# Stepwise substitutions in a minibinder against a MOSC domain

The target was the MOSC domain of molybdenum cofactor sulfurase from Bombyx mori.

Target sequence: LRLIRQSSNDNRSLKKKKDEDKKLLSLSNQAQYLLINKATVKWLSEKIKDPLFTDDLNHLTDRFRGNLIIEMEQELLEREWHSVIIGNHEFKVEGQCPRCQMVCIDQQTGEKTVEPLRTIAEQFGGKLRFGIYLSYVGTVNKSDDRTLKTYSPIKAI

Starting binder, the first template: QENYAVYEVWAFDKKQKMIVDKEFVGKDAEKETDAFIKELKKEKDFKHYNVFIFGPEGNEYYIN

Here is the predicted structure of the unmutated complex.
Amino acid sequence: LRLIRQSSNDNRSLKKKKDEDKKLLSLSNQAQYLLINKATVKWLSEKIKDPLFTDDLNHLTDRFRGNLIIEMEQELLEREWHSVIIGNHEFKVEGQCPRCQMVCIDQQTGEKTVEPLRTIAEQFGGKLRFGIYLSYVGTVNKSDDRTLKTYSPIKAI
Amino acid sequence: QENYAVYEVWAFDKKQKMIVDKEFVGKDAEKETDAFIKELKKEKDFKHYNVFIFGPEGNEYYIN
Repeated sequence: LRLIRQSSNDNRSLKKKKDEDKKLLSLSNQAQYLLINKATVKWLSEKIKDPLFTDDLNHLTDRFRGNLIIEMEQELLEREWHSVIIGNHEFKVEGQCPRCQMVCIDQQTGEKTVEPLRTIAEQFGGKLRFGIYLSYVGTVNKSDDRTLKTYSPIKAI
Repeated sequence: QENYAVYEVWAFDKKQKMIVDKEFVGKDAEKETDAFIKELKKEKDFKHYNVFIFGPEGNEYYIN
């Protein structure tokens, strides 16, 4: 139950690169966040049964372009969530992310592939949705701290 | 001209080879897309195709 990756590669940093170590993740009540659970990605890769995805889980994860990457003990848990607390930070679930053709374009070759969308459609009744959108509510202890750290504990309802 | 839109249609055959990669643009894009899909459905092997329609604002559809 961990935040595996922050959005540290986000070019929306408030300051120059030296200052990024202190303010890499500035949470905003107006921003929308896309949460991807790596356990769900692993589950999806096993349904696809294509070495392109099963041999490189990070490649498949990156196709979804999430900015909050977590790993729960079990796949699909996040699809039932209404709210989630990551470390000291509370988020509200706004819905599941509709996925466009971009997830089916190989970043290296530009090749258009039937996966992952075919398997997503098969597993979810024809719906092309993967990942959940979050909006930031604030801290549970009312602090002004707006930073996320890797390996933060996760609690969801 | 109220509803300028872009629709893309992708189709893959039973061997997962891409056989359709079309784009419809403009005020008639949805109508042209619907007409194209109607013709595609007439193909003998259509039931084996994986067809995706990517339209504006959450108009992503899967057929088959």

All structures and effects below were computational predictions, and none was confirmed by experiment.

## Step 1

Glu8→Val + Phe12→Tyr, both in binder strand 1, was predicted to be strongly deleterious. In the template, Glu8 hydrogen-bonded to target Gln101, and Phe12 lay against target Lys112, Thr113 and Val114. Valine could not supply that bond, and tyrosine added a hydroxyl to a packed ring. Either might have mattered, but the variant could not be placed reliably on the target. The template was kept.

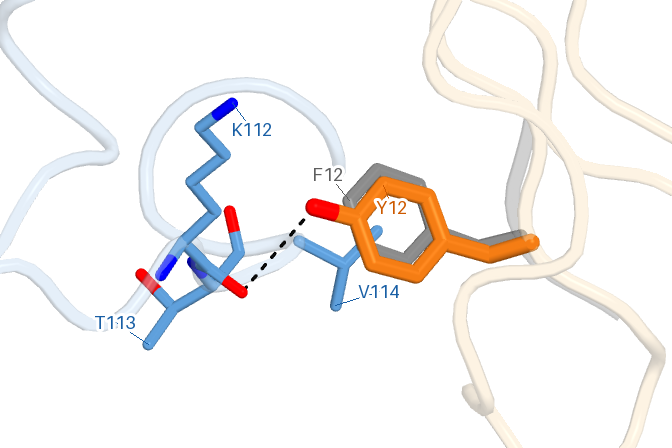
Phe12→Tyr beside target Lys112, Thr113 and Val114, with the old side chain in gray, the new one in orange and target residues in blue. Throughout, dashed lines are the polar contacts of just the one model drawn; some don't hold up in repeat predictions, and the text doesn't count them.

## Step 2

Met18→Asp + Tyr62→Trp had a strongly deleterious predicted effect and was discarded. Loop residue Met18 had rested on target Lys112, and Tyr62 in strand 4 on target Ala121. No dependable binding mode emerged. Although aspartate could in principle pair with lysine, it lacked methionine's reach and nonpolar surface, and tryptophan may have been too bulky for the site.

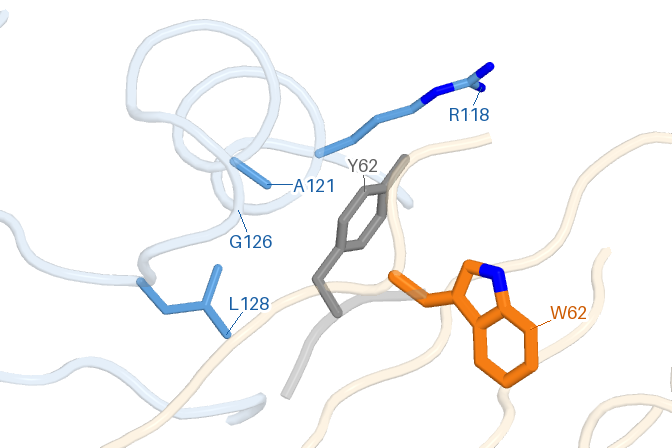
Tyr62→Trp near target Arg118, Ala121, Gly126 and Leu128.

## Step 3

Gln16→Arg + Asn50→Ser + Tyr61→Glu was predicted to be neutral, so the template stood. In the binder loop, Arg16 retained glutamine's packing on target Val114 and added salt bridges to Asp50 and Glu115 and a hydrogen bond to the Ile48 backbone. It also lay against target Arg118, a like charge. In strand 3, the shorter Ser50 only grazed target Val114 and Arg118, where asparagine had packed, and position 61 in strand 4 lost a faint contact with target Leu128. Gains and losses may have cancelled.

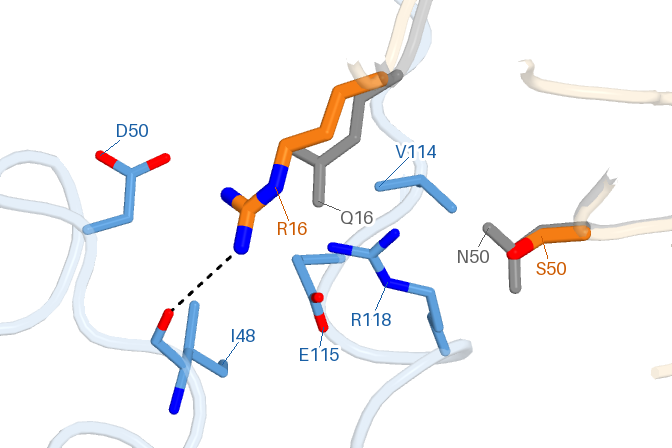
Gln16→Arg + Asn50→Ser with target Ile48, Asp50, Val114, Glu115 and Arg118.

## Step 4

The prediction for Trp10→Leu + Gln16→Asp + Tyr61→Trp was deleterious. Trp10 in strand 1 had spanned target Gln101, Cys104, Ile105 and Lys112. The variant docked differently, with Leu10 on target Glu122, Asp16 paired with target Lys127, and Trp61 on target Gln101 and Lys112. The new tryptophan thus occupied part of the old one's site, hinting that this patch favored a large aromatic ring. Nothing was carried forward.

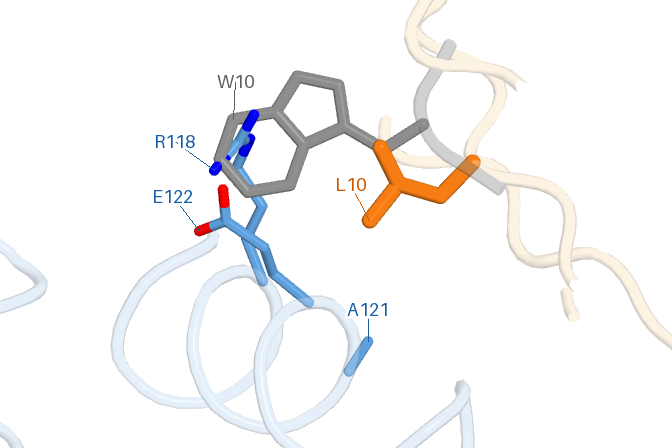
Trp10→Leu near target Arg118, Ala121 and Glu122, with the old binder overlaid on the new pose.

## Step 5

Asn50→Trp + Tyr62→Ile was predicted to be strongly deleterious and was dropped. Trp50 hydrogen-bonded to the backbone of target Val114 and extended asparagine's packing to Leu117 and Leu128, whereas Ile62 lost tyrosine's hold on target Ala121. The binder shifted: its His48 moved onto target Val114 and Arg118, its Phe52 left them for Gln101, and its Gln16 also left Val114. The tryptophan's extra contacts may have come at the expense of its neighbors.

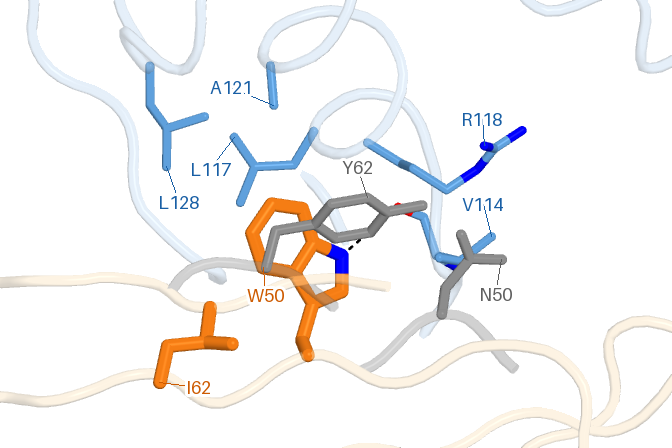
Asn50→Trp + Tyr62→Ile with target Val114, Leu117, Arg118, Ala121 and Leu128, the old binder overlaid on the new pose.

## Step 6

Phe12→Tyr + Tyr61→Ile came out as deleterious in the prediction, leaving the template unchanged. Tyr12 hydrogen-bonded to the backbones of target Lys112 and Thr113 and still packed on Thr113 and Val114. Ile61 engaged target Leu128 more fully than tyrosine had, and binder Asn59 and Ile63 also gained packing. However, binder Trp10, Asn50 and Phe54 lost target Ile105, Val114 and Cys100, respectively. The new bonds apparently did not make up for the disturbed packing.

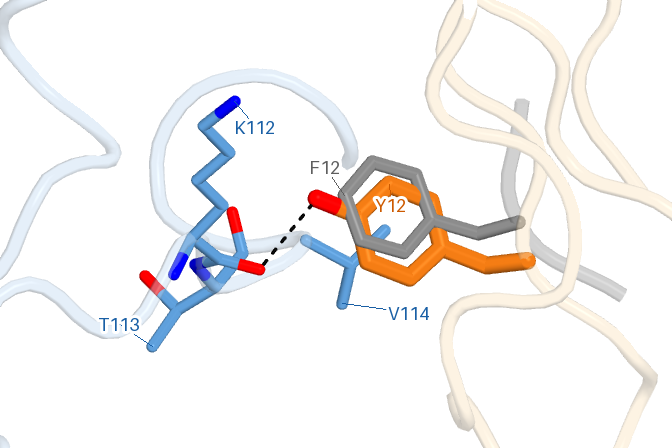
Phe12→Tyr against target Lys112, Thr113 and Val114.

## Step 7

A strongly deleterious effect was predicted for Trp10→Gln + Asp21→Gln + Phe52→Glu, which was rejected. Besides the Trp10 ring, it removed the salt bridge from Asp21 in strand 2 to target Lys112. It also put a charge in strand 3 where Phe52 had covered target Val114, Leu117, Arg118 and Leu128. The binder found no credible placement, plausibly because so much hydrophobic surface was gone.

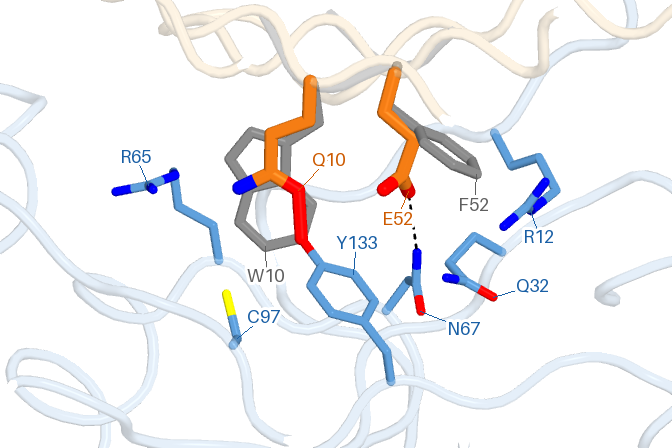
Trp10→Gln + Phe52→Glu near target Arg12, Gln32, Arg65, Asn67, Cys97 and Tyr133, with the old binder superposed on the new pose.

## Step 8

Trp10→Arg + Phe54→Ser + Glu60→Leu was predicted to be strongly deleterious, and the template stayed. Phe54 in strand 3 had packed against target Cys100, Gln101 and Leu117, while Glu60 in strand 4 only skimmed target Pro98, Arg99 and Leu128. The new complex was too uncertain to interpret. Losing two aromatic rings and introducing a positive charge near target Lys112 were plausible causes.

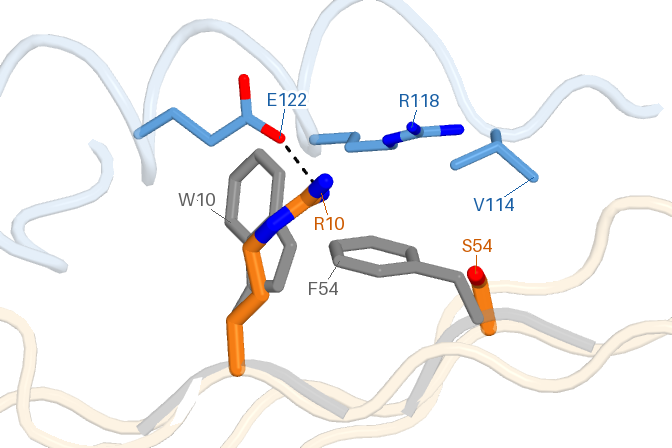
Trp10→Arg + Phe54→Ser near target Val114, Arg118 and Glu122, with the old binder superposed on the new pose.

## Step 9

Gln16→Arg + Glu60→Ala was predicted to be beneficial and became the template. Arg16 kept the contact with target Val114, formed a salt bridge with Glu115 and packed against Arg118 despite their shared charge. Ala60, like the glutamate before it, stayed marginal, brushing target Arg99 and Leu128. The salt bridge offered one explanation, but Arg16 had also been part of the neutral step 3, and neither substitution was tried alone.

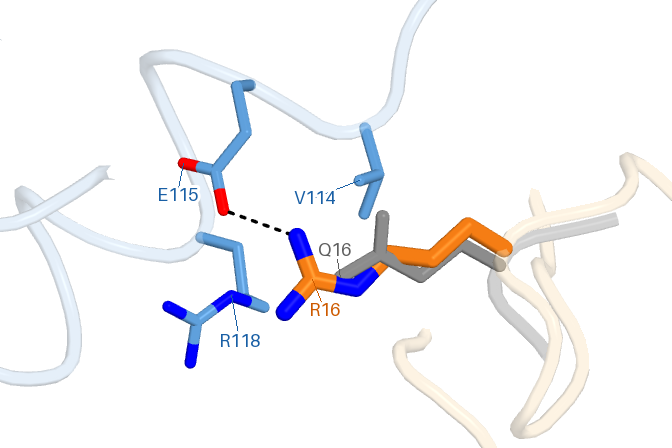
Gln16→Arg beside target Val114, Glu115 and Arg118.

## Step 10

For Glu8→Phe + Lys38→Ala + His48→Asp, the predicted effect was neutral, and none was adopted. Glu8 only grazed target Gln101 in this template, and phenylalanine did no more. Binder positions 38, in the helix, and 48, in a loop, had no persistent target contact before or after. Elsewhere, Ala60 settled onto target Leu128, Trp10 lost target Cys104, Arg16 stopped packing on target Arg118, and binder Glu57 approached the like-charged target Glu20, all with little net consequence.

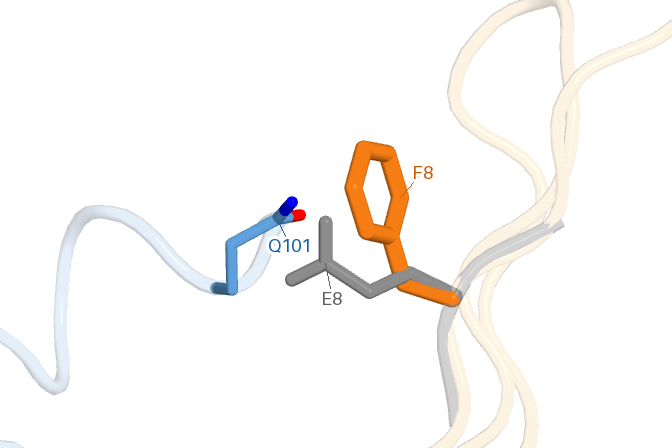
Glu8→Phe near target Gln101, with the old binder overlaid on the new pose.

## Step 11

Lys38→Ala + Asn50→Ser + Tyr61→Glu was predicted to be slightly beneficial, and all three entered the template. Ala38 remained out of contact, Ser50 loosened asparagine's packing on target Val114 and Arg118, and Glu61 touched target Leu128 as lightly as tyrosine had. Packing on target Arg118 passed from binder Arg16 to Tyr62. These contacts did not clearly explain the small gain.

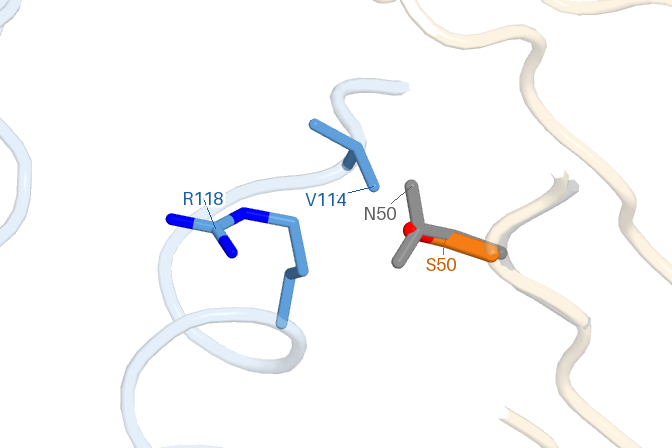
Asn50→Ser beside target Val114 and Arg118.

## Step 12

With Trp10→His + Asp21→Glu, the prediction was strongly deleterious, so the template was retained. Both original residues had packed on target Lys112, with Asp21 also forming a salt bridge to it. Although the substitutions preserved a ring and a negative charge, no reliable complex resulted. Histidine may have been too small and polar to cover the tryptophan's patch, or glutamate's extra length may have misaligned the ion pair.

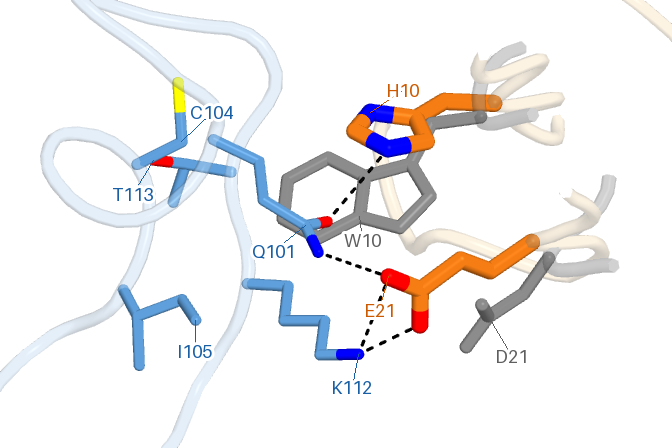
Trp10→His + Asp21→Glu with target Gln101, Cys104, Ile105, Lys112 and Thr113.

## Step 13

Trp10→Arg + Ser50→Gln was predicted to be strongly deleterious and was set aside. The binder's position became uncertain. Ser50 had made only glancing contact with target Val114 and Arg118, so losing the broad Trp10 packing around target Ile105 and Lys112 seemed the likelier cause, though crowding by glutamine could not be excluded.

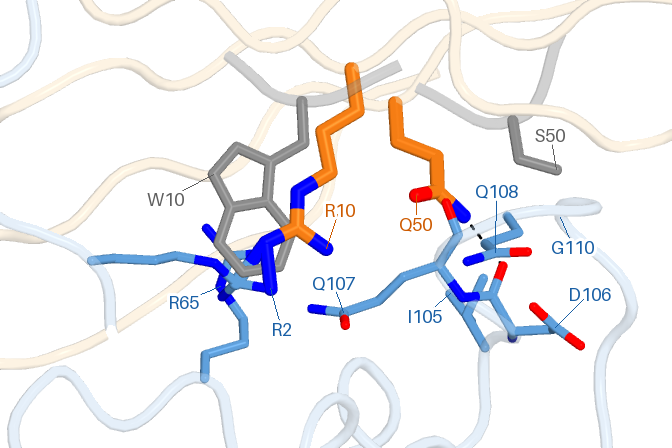
Trp10→Arg + Ser50→Gln near target residues including Arg65, Ile105, Asp106 and Gln107, with the old binder overlaid on the new pose.

## Step 14

The combination Phe12→Tyr + Met18→Gln + Phe52→Trp was deleterious in the prediction and was not kept. Both new rings preserved their predecessors' packing and added hydrogen bonds to the target backbone, Tyr12 at Lys112 and Trp52 at Val114. Binder Tyr62 also reached Val114. Against that, Gln18 largely gave up methionine's contact with target Lys112, and Arg16 lost target Val114 and the Glu115 salt bridge while moving away from Arg118. As in step 6, extra hydrogen bonds did not ensure a better design.

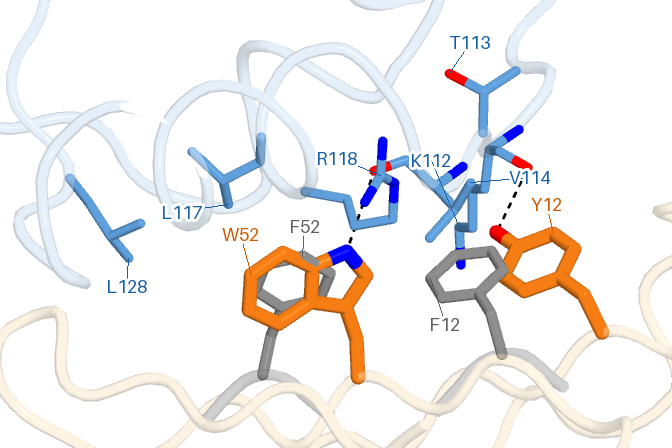
Phe52→Trp + Phe12→Tyr with target Lys112, Thr113, Val114, Leu117, Arg118 and Leu128.

## Step 15

Arg16→Ala + Tyr62→Met was predicted to be neutral, and the template held. Alanine gave up arginine's links to target Ile48, Asp50, Val114 and Glu115, but also removed the like charge near Arg118. Met62 kept tyrosine's packing on target Arg118 and Ala121, lost Leu128 and formed a main-chain hydrogen bond with Gly126. Among other rearrangements, binder Trp10 and His48 picked up target Val114. Either these changes compensated, or Arg16 contributed less than its contacts suggested.

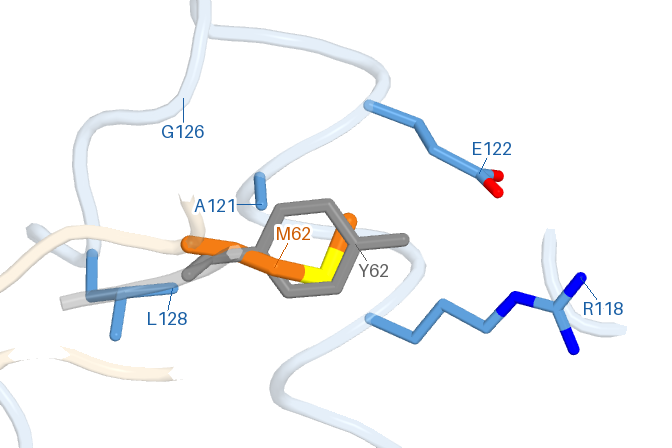
Tyr62→Met among target Arg118, Ala121, Glu122, Gly126 and Leu128.

## Step 16

Trp10→Arg + Phe54→Ser gave a strongly deleterious prediction and was discarded. It removed both rings that had packed on target Gln101, and no trustworthy arrangement remained. The result echoed step 8 without a leucine at binder position 60, suggesting that this pair alone was enough to disrupt the interface.

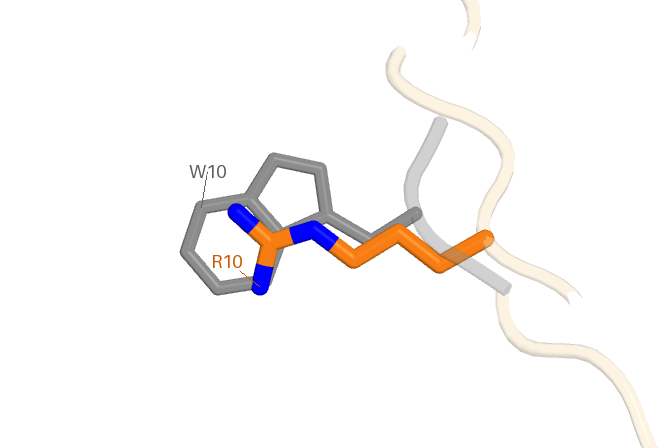
Trp10→Arg with the old binder superposed on the new pose and no target residue close enough to draw.

## Step 17

Arg16→Glu + Phe54→Leu + Ala60→Asp was predicted to be strongly deleterious and went no further. The variant had no well-defined binding mode. Glu16 may have been repelled by target Asp50 and Glu115, arginine's former partners, and leucine may have underfilled the Phe54 site on target Cys100, Gln101 and Leu117. The role of Asp60, where alanine had merely skimmed target Arg99 and Leu128, was unclear.

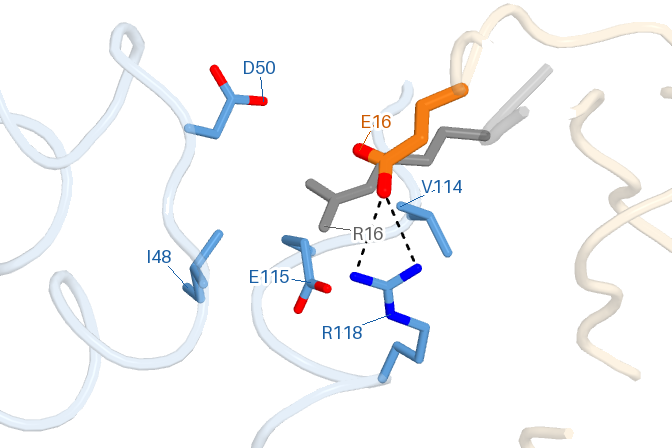
Arg16→Glu with target Ile48, Asp50, Val114, Glu115 and Arg118.

## Step 18

The predicted effect of Trp10→Arg + Arg16→Asn was strongly deleterious, and the template was unchanged. The pair removed the ring against target Lys112 and the charge paired with target Asp50 and Glu115, and the binder could not be docked with confidence. Since losing Arg16 had been tolerated in step 15, position 10 was the more probable cause.

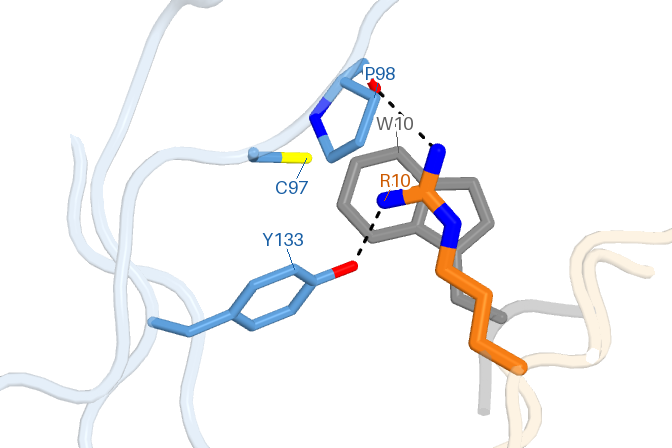
Trp10→Arg near target Cys97, Pro98 and Tyr133, with the old binder overlaid on the new pose.

## Step 19

Glu32→Gln + Asn64→Gln was predicted to be slightly beneficial and was carried forward. Neither binder position, 32 in the helix or 64 at the end of strand 4, contacted the target consistently before or after. Phe52 regained target Leu128, while Arg16 lost its salt bridge to target Glu115 and Tyr62 left target Arg118. The contacts offered no clear reason for the improvement.

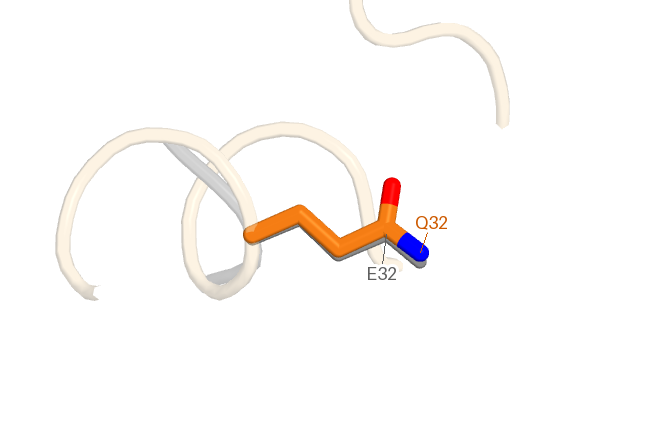
Glu32→Gln, with no target residue near enough to be shown.

## The final design and what the predictions favored

The best design was the template after step 19, carrying Gln16→Arg + Glu32→Gln + Lys38→Ala + Asn50→Ser + Glu60→Ala + Tyr61→Glu + Asn64→Gln. Together these were predicted to be strongly beneficial relative to the start, and the interface was modelled with confidence.

Final sequence: QENYAVYEVWAFDKKRKMIVDKEFVGKDAEKQTDAFIAELKKEKDFKHYSVFIFGPEGNAEYIQ

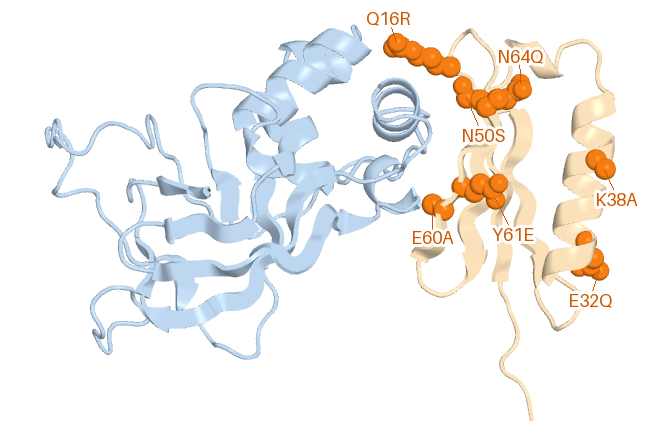
The final complex, with the target in pale blue, the binder in pale orange and side chains that differ from the start as orange spheres.

The predictions favored keeping the aromatic face of the binder's sheet: Trp10 on target Gln101, Ile105 and Lys112; Phe12 on target Lys112 through Val114; Phe52 on target Val114, Leu117, Arg118 and Leu128; and Phe54 on target Cys100, Gln101 and Leu117. They also favored flanking target Lys112 with the nonpolar Met18 and acidic Asp21. Every variant that altered one of these six residues fared worse, although none was changed in isolation.

The edges appeared more permissive. Arginine at binder position 16 suited the acidic target residues Asp50 and Glu115, though alanine was tolerated alongside Met62. Tyrosine or methionine at 62 covered target Ala121, and small side chains sufficed at 50 and 60. Glu8 hydrogen-bonded to target Gln101 but seemed replaceable.

The predictions disfavored variants with smaller or charged replacements for the four central rings, tyrosine at 12, an acid at 16, or tryptophan at 50, 52 or 62. Every predicted gain came from substitutions at the rim or away from the interface, with the aromatic core left in place.